Fitting a Nanobody to an ASCH Domain

How does a binder grip a surface where a helix, offering small side chains and an aromatic ring, lies beside a loop rich in acid? It has to exclude water from the helix without leaving nearby charges stranded. That was the problem posed by this site on an ASCH domain-containing protein from Alphaproteobacteria. All structures and changes in binding described here were computed, and none was checked by experiment.

The target sequence was: MRMGYTGWALPEEERARLLTLVPARYERLIAHHVTREYNVPEGHPLPAATAGDVVGVVDDGEGVQALIVEIDGTTDRPDGSTNHITWSLGPGRQPVESNSVIAGYGWRPVEPVTIRLEPRFFPL

The starting nanobody was: QVQLQESGGGLVQAGGSLRLSCAASGSLSGPNIMGWYRQAPGKEREFVATITTKGITEYADSVKGRFTISRDNAKNTVYLQMNSLKPEDTAVYYCAVRPRLPGPVPRFRSYWGQGTQVTVSS

A model of the two together, with the target as the first chain:
Amino acid sequence: MRMGYTGWALPEEERARLLTLVPARYERLIAHHVTREYNVPEGHPLPAATAGDVVGVVDDGEGVQALIVEIDGTTDRPDGSTNHITWSLGPGRQPVESNSVIAGYGWRPVEPVTIRLEPRFFPL
Amino acid sequence: QVQLQESGGGLVQAGGSLRLSCAASGSLSGPNIMGWYRQAPGKEREFVATITTKGITEYADSVKGRFTISRDNAKNTVYLQMNSLKPEDTAVYYCAVRPRLPGPVPRFRSYWGQGTQVTVSS
Repeated sequence: MRMGYTGWALPEEERARLLTLVPARYERLIAHHVTREYNVPEGHPLPAATAGDVVGVVDDGEGVQALIVEIDGTTDRPDGSTNHITWSLGPGRQPVESNSVIAGYGWRPVEPVTIRLEPRFFPL
Repeated sequence: QVQLQESGGGLVQAGGSLRLSCAASGSLSGPNIMGWYRQAPGKEREFVATITTKGITEYADSVKGRFTISRDNAKNTVYLQMNSLKPEDTAVYYCAVRPRLPGPVPRFRSYWGQGTQVTVSS
């Protein structure tokens, strides 16, 4: 049984639109998806939502930039962590560090921007 | 000012274990992220693991399941338990802390240790 994670892909047209509103600050553009549940078997139920709102931003000033997303009325993932899109990364930083930055520092609210999201399973 | 002192590095055979420690001295109040990064010769420094003041951890994929980060907030000390070491883990390991600086606007500053060498022989 193949393992992976469920969440939402950021459609290319939404990605392009968001990039005009929130430029990438660091050299490695990610801007790919929102994770919902990590380390689940293929066939695990996909989330039903097909839209969310970008409600916040975080940038640690040292190579981690992420957007906070509200989906189904909450920014919380099932495990209590925060829905987000890793936006851009500097040298030596990895996407998983967005979790620590958000948990450790919080995030700054922004005027909400509604985005389309595509439920998806991502293999590990 | 925050100063960091790493310890616990050394030479170990593949499959072995080491435990790194890093004590922070100076004033360190409020939320912060402590972590470990490493740099092998000729490579860029890379993320290994982080832990928040509340104990939330993250790991690089290459070390997940083998390394465990922990912290003692009373001692301002972070630890990295490294098990099942591989020659690829050979690097200088740097401790870092990223406090949120006081003020109405969030500002951050990273403080780094001088590093401790870990060498894993085959």

Numbering runs sequentially along each chain and follows no antibody scheme. Edited residues always belong to the binder, and the partners they touch to the target. In the starting model, CDR1, CDR2 and the framework met the target's helical stretch from Val96 to Tyr105, while CDR3 spanned Tyr105 and the loop carrying Asp60 and Glu62. Each design was built on the best so far, the working design, and compared with it.

We begin with p.Thr52Asn in CDR2, where threonine rested against the target's Gly104. Predicted affinity fell. No reliable pose emerged, so we can only infer that a longer, more polar amide suited this exposed stretch of helix backbone less well.

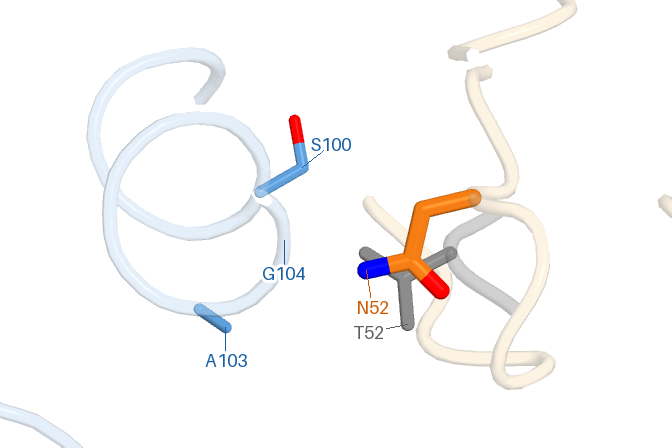
The p.Thr52Asn edit near target Ser100, Ala103 and Gly104, with the old side chain gray, the new one orange and target residues blue, as in all the close-ups. In every panel, a dashed line is a polar contact in that particular model; the description keeps to bonds found in a majority of the models.

In CDR3, p.Arg109Thr/p.Ser110Ala replaced an arginine that grazed Glu62 and a serine that hydrogen-bonded to it through backbone and side chain. The predicted effect was negative, and the placement became uncertain. Losing either the charge or the hydroxyl could have weakened the hold on that carboxylate.

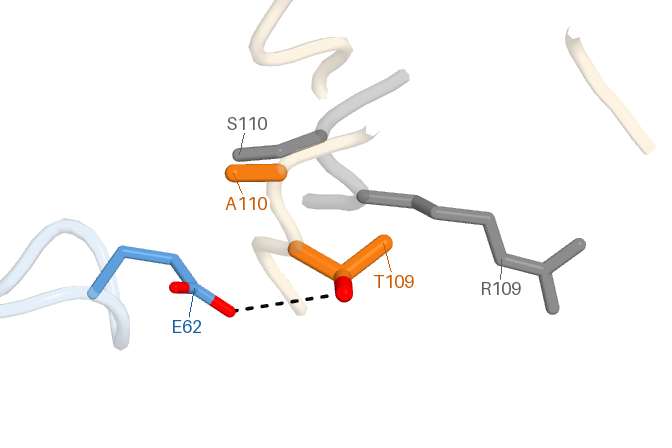
The p.Arg109Thr/p.Ser110Ala edits beside target Glu62.

With p.Thr52Gln, the threonine against Gly104 gave way to a longer amide. This design was predicted to bind more weakly. It had no dependable pose, and I suspect the space over the helix favored something compact. The starting sequence remained the working design.

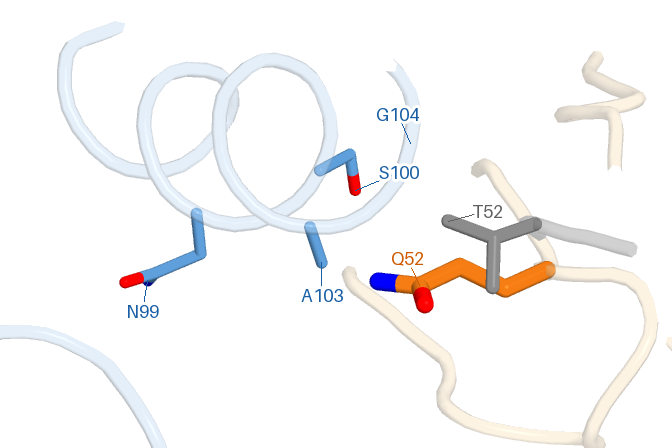
The p.Thr52Gln edit near target Asn99, Ser100, Ala103 and Gly104.

Next came p.Ile33Tyr/p.Glu58Val. Ile33 in CDR1 lay against Ser100, Gly104 and Tyr105, while Glu58 in CDR2 touched Val96 and Asn99 and hydrogen-bonded to the latter. Predicted affinity rose sharply, and this became the working design. Tyr33 covered Ser100, Val101 and Tyr105, and Val58 leaned on Asn99. The binder's Thr50 settled against Ser100, although its Phe47 slipped off Gln94. A broad ring probably covered the helix better, and removing glutamate may have eased the burial of charge, but the contributions could not be separated.

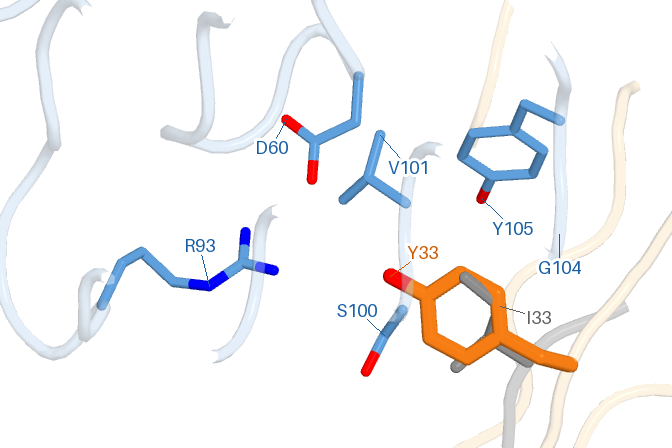
The p.Ile33Tyr edit among target Ser100, Val101, Gly104 and Tyr105.

The pair p.Tyr33Asp/p.Ile56Thr altered that tyrosine and a CDR2 isoleucine resting on Ala103. The predicted effect was strongly negative, with no trustworthy pose. Both edits traded nonpolar surface for polarity, and aspartate may also have been repelled by the nearby acidic loop.

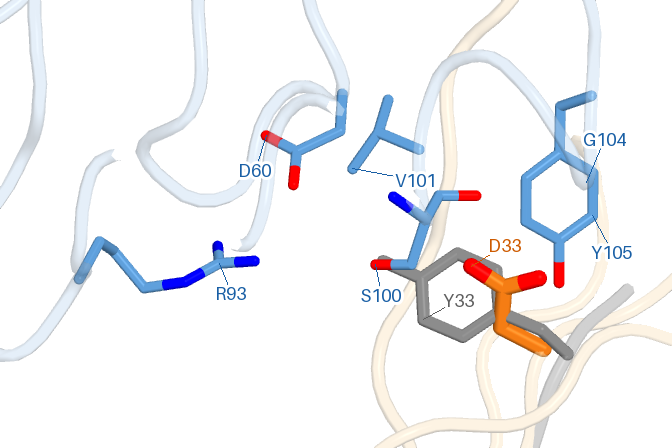
The p.Tyr33Asp edit near target Asp60, Ser100, Val101 and Tyr105.

In p.Pro31Glu/p.Arg109Pro, the original CDR1 proline brushed Gly104 and Tyr105, and the arginine brushed Glu62. Predicted affinity fell steeply. The replacements kept those marginal contacts, and small gains elsewhere accompanied looser contact between the binder's Thr50 and Ser100. The contacts explained little; added negative charge or altered loop shapes might have been responsible.

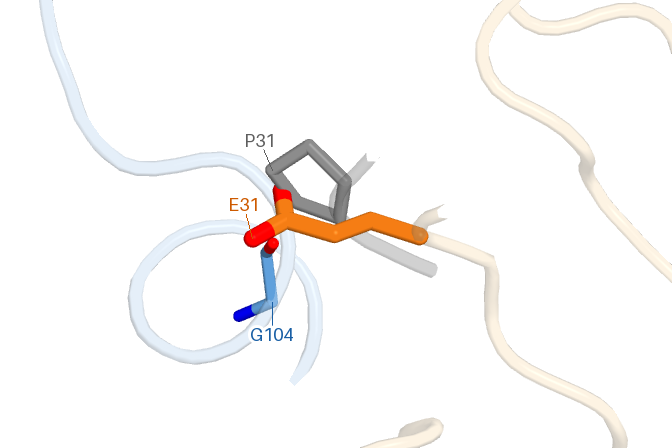
The p.Pro31Glu edit near target Gly104.

The edit p.Thr52Ser removed a methyl group from the threonine, which by then sat against Ala103. The design was predicted to bind more weakly. Serine only skimmed Ala103 and Gly104, suggesting that the methyl had helped fill the space over these small residues.

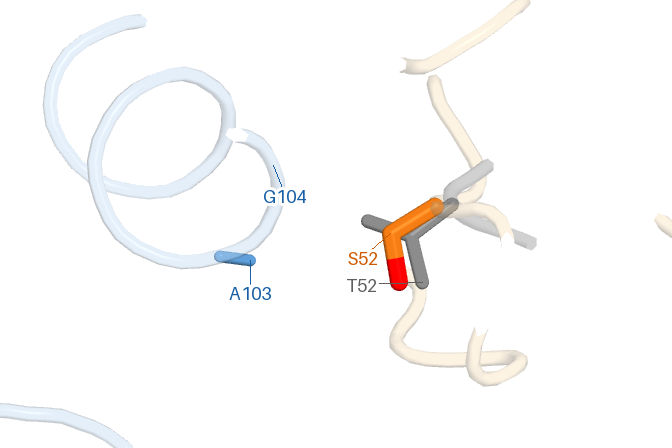
The p.Thr52Ser edit beside target Ala103 and Gly104.

Then p.Ser110Gly changed only the serine that bonded to Glu62. Predicted affinity fell. The backbone hydrogen bond survived, but the side-chain bond disappeared. The hydroxyl therefore seemed useful, although glycine's flexibility may have added to the cost.

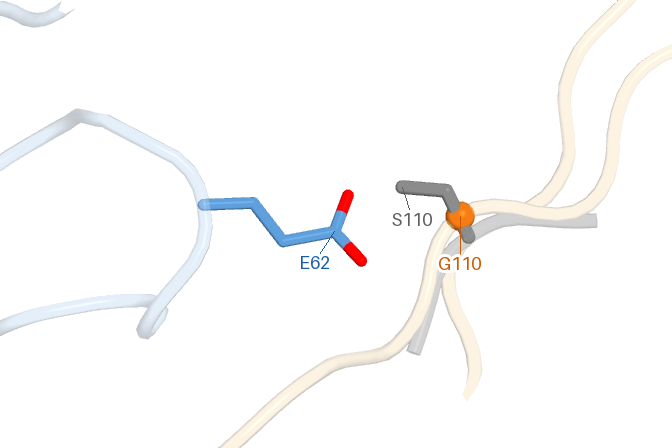
The p.Ser110Gly edit beside target Glu62.

With p.Asn32Tyr/p.Thr50Ile, the changes fell on a CDR1 asparagine just reaching Gly104 and a CDR2 threonine that nestled against Ser100 and hydrogen-bonded to it. Much weaker binding was predicted, and the pose was unresolved. Isoleucine could not supply that bond, and tyrosine may have crowded the helix.

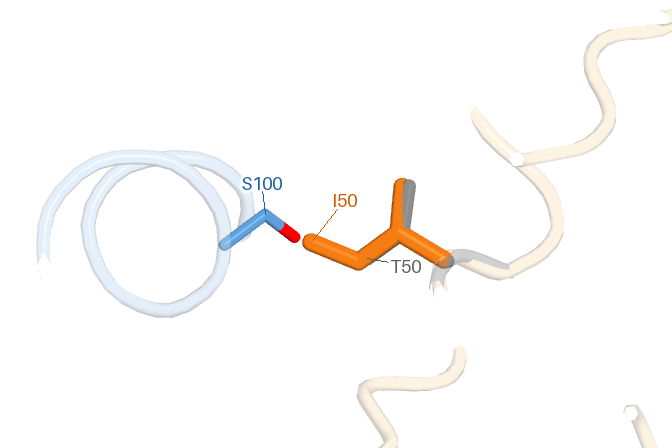
The p.Thr50Ile edit beside target Ser100, with the variant laid onto the earlier design's pose.

The design p.Thr52Asn/p.Val58Asp replaced the residues resting on Ala103 and Asn99, respectively. Its predicted effect was negative. The binder adopted a different pose, with Asn52 touching Tyr105 and bonding to the backbone of Asp59, and Asp58 forming a salt bridge with the target's Arg108. These new polar contacts apparently did not make up for the original fit.

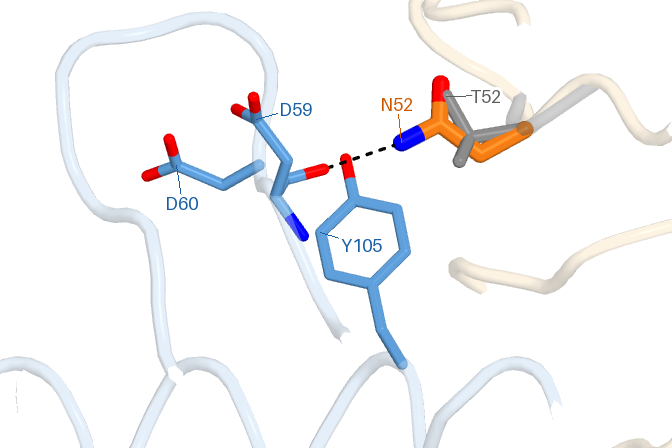
The p.Thr52Asn edit near target Asp59, Asp60 and Tyr105, with the old binder laid onto the new pose.

In CDR3, p.Arg100Trp replaced an arginine that only grazed Tyr105 in the working design. Predicted affinity fell, even though tryptophan made fuller contact with the tyrosine. The contacts did not account for this; perhaps the positive charge had helped at a distance.

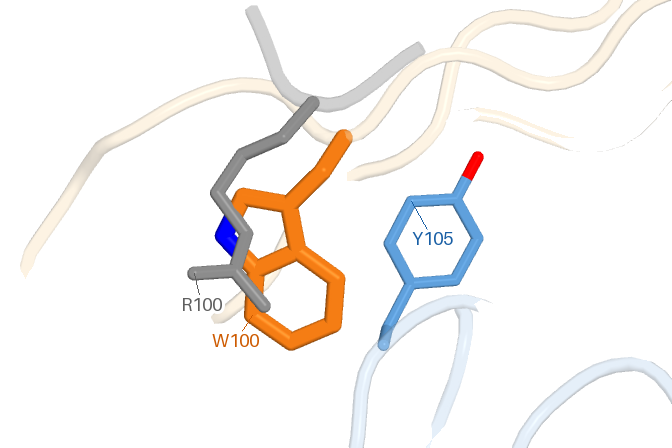
The p.Arg100Trp edit beside target Tyr105.

Also in CDR3 was p.Arg98Met/p.Phe108Leu. Arg98 formed a salt bridge with Glu62 and a backbone hydrogen bond to Tyr105, while lying near the like-charged Arg93. Phe108 lay against Asp60 and Tyr105. The predicted effect was severely negative, and no credible pose remained. Any relief from repulsion was probably outweighed by losing the salt bridge, the aromatic surface, or both.

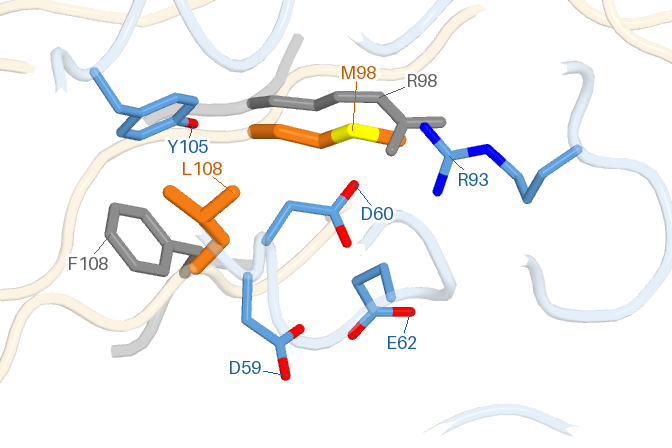
The p.Arg98Met/p.Phe108Leu edits among target Asp60, Glu62, Arg93 and Tyr105.

The edit p.Arg100Asn put a small amide in place of the arginine at the edge of Tyr105. This design was predicted to bind far more weakly. Asparagine also made closer contact with the ring, so contact was evidently not enough. Both substitutions here removed a positive charge, a possible common cause.

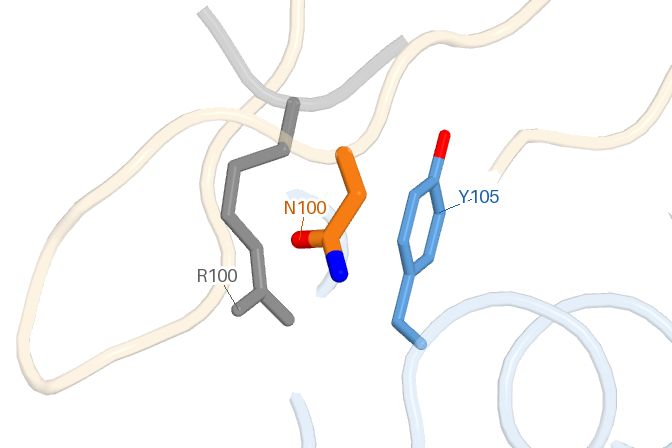
The p.Arg100Asn edit beside target Tyr105.

Back in CDR2, p.Thr52Pro/p.Tyr59Gln changed the threonine on Ala103 and a tyrosine in glancing contact with Val96. Predicted affinity dropped greatly, and the binder could not be placed reliably. Proline may have distorted the loop, or the tyrosine may have supported the nanobody's own structure.

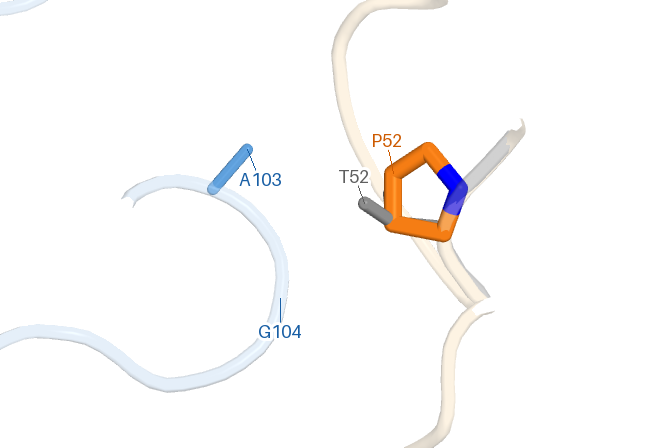
The p.Thr52Pro edit near target Ala103 and Gly104, with the variant laid onto the earlier design's pose.

The pair p.Arg98Met/p.Pro99Glu changed the arginine bridging to Glu62 and a neighboring proline that brushed Tyr105. The predicted effect was strongly negative. Met98 only skimmed Glu62 and Arg93, and Glu99 found no lasting partner. Losing the arginine's bonds while adding an acid near an acidic loop was a plausible cause.

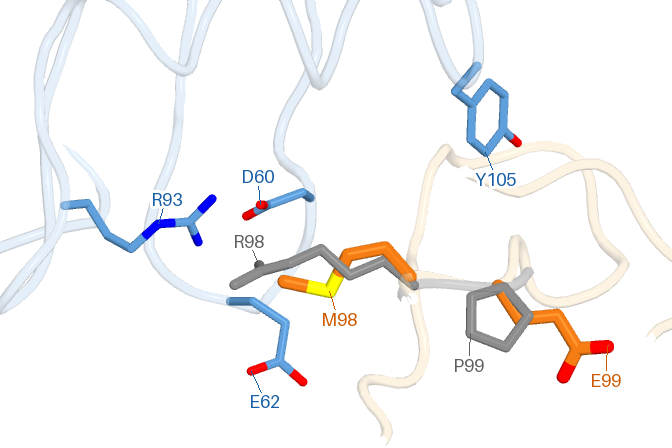
The p.Arg98Met/p.Pro99Glu edits near target Asp60, Glu62, Arg93 and Tyr105.

With p.Val58Ile, the side chain against Asn99 grew by one carbon. Predicted affinity fell. Isoleucine reached Ser100 as well as Asn99, so lost contact was no explanation, though the extra bulk may have fitted awkwardly.

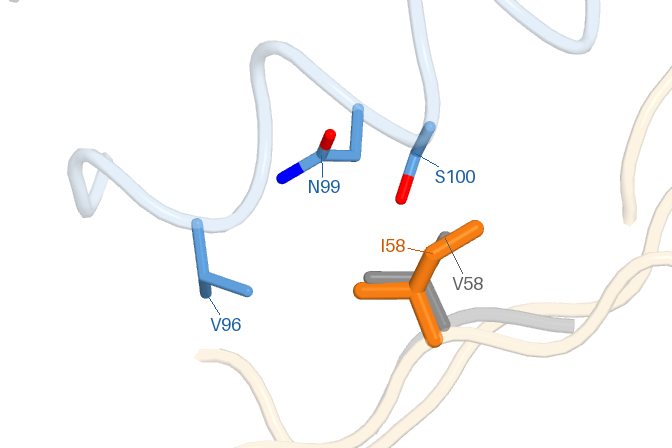
The p.Val58Ile edit beside target Val96, Asn99 and Ser100.

The edit p.Pro99Trp changed only the CDR3 proline at the margin of Tyr105. The design was predicted to bind more tightly and became the working design. Trp99 made a backbone hydrogen bond to Tyr105, the binder's Pro31 and Arg100 closed against the same residue, and its Tyr37 drew nearer to Glu97. Replacing proline frees a backbone NH and relaxes the loop, which may have mattered more than the indole itself.

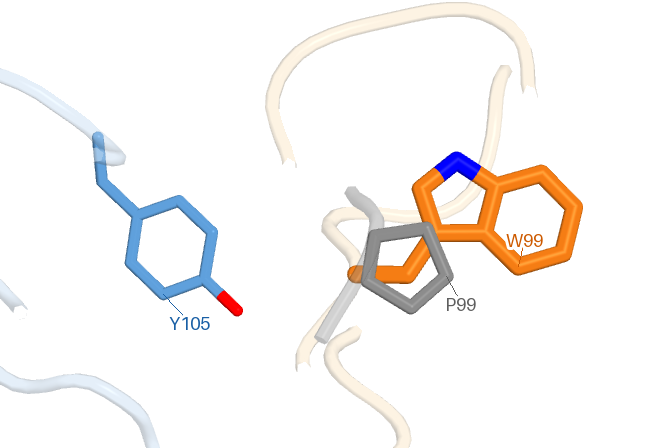
The p.Pro99Trp edit beside target Tyr105.

Then came p.Arg98Phe/p.Trp99Leu. Arg98 by then bridged to both Glu62 and Glu97, and both binder residues made backbone bonds to Tyr105. Predicted affinity fell. Phe98 merely brushed Arg93 and Tyr105, and Leu99 only skimmed Tyr105. Nonpolar bulk apparently could not replace the lost salt bridges and hydrogen bonds.

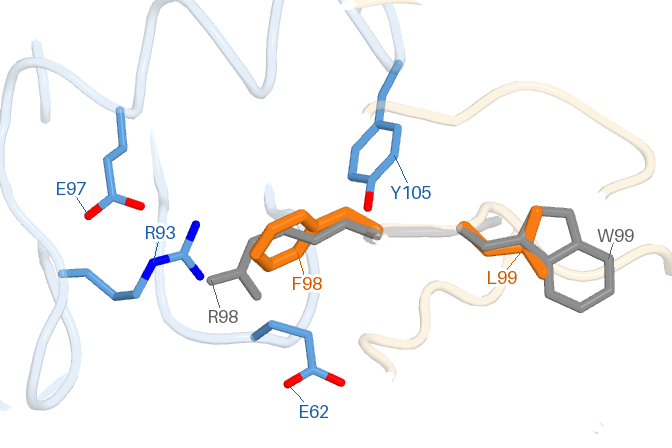
The p.Arg98Phe/p.Trp99Leu edits among target Glu62, Arg93, Glu97 and Tyr105.

The best design overall was therefore p.Ile33Tyr/p.Glu58Val/p.Pro99Trp. It had a confidently modelled interface and was predicted to bind far more tightly than the starting nanobody.

Its sequence was: QVQLQESGGGLVQAGGSLRLSCAASGSLSGPNYMGWYRQAPGKEREFVATITTKGITVYADSVKGRFTISRDNAKNTVYLQMNSLKPEDTAVYYCAVRWRLPGPVPRFRSYWGQGTQVTVSS

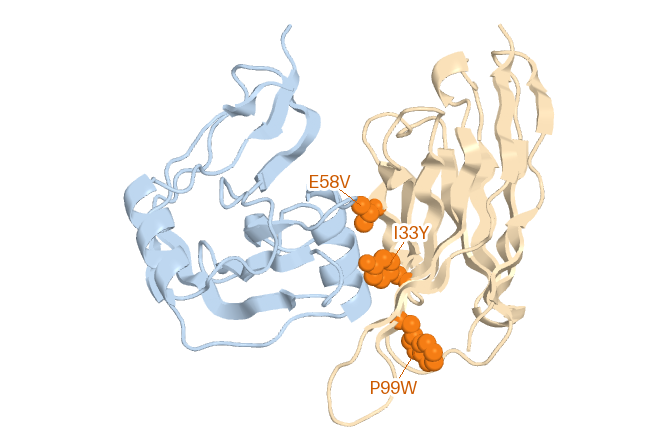
The final complex, with the target pale blue, the binder pale orange and side chains that differ from the start as orange spheres.

So what did this target want? Along the helix, the predictions favored close, well-sized coverage: tyrosine at binder position 33, valine at 58, where that pair had been introduced together, and threonine at 52. The binder's Ile56 covered Ala103, Thr50 bonded to Ser100, and framework Tyr37 and Phe47 held the end around Glu97, although none of these was tested alone. The target's Tyr105 was the hub, surrounded by the binder's Pro31, Tyr33, Arg100 and Phe108 and bonded to the backbone at 98 and 99, with tryptophan preferred over proline at 99.

Toward the target's acids, the predictions favored positive charge and hydrogen-bond donors, with Arg98 bridging Glu62 and Glu97 and the Ser110 hydroxyl engaging Glu62. They also favored keeping Arg100. They disfavored every design that added an acid or removed a CDR3 arginine, along with resizing Thr52 or enlarging Val58. Extra contact alone did not raise predicted affinity when charge or fit appeared to suffer.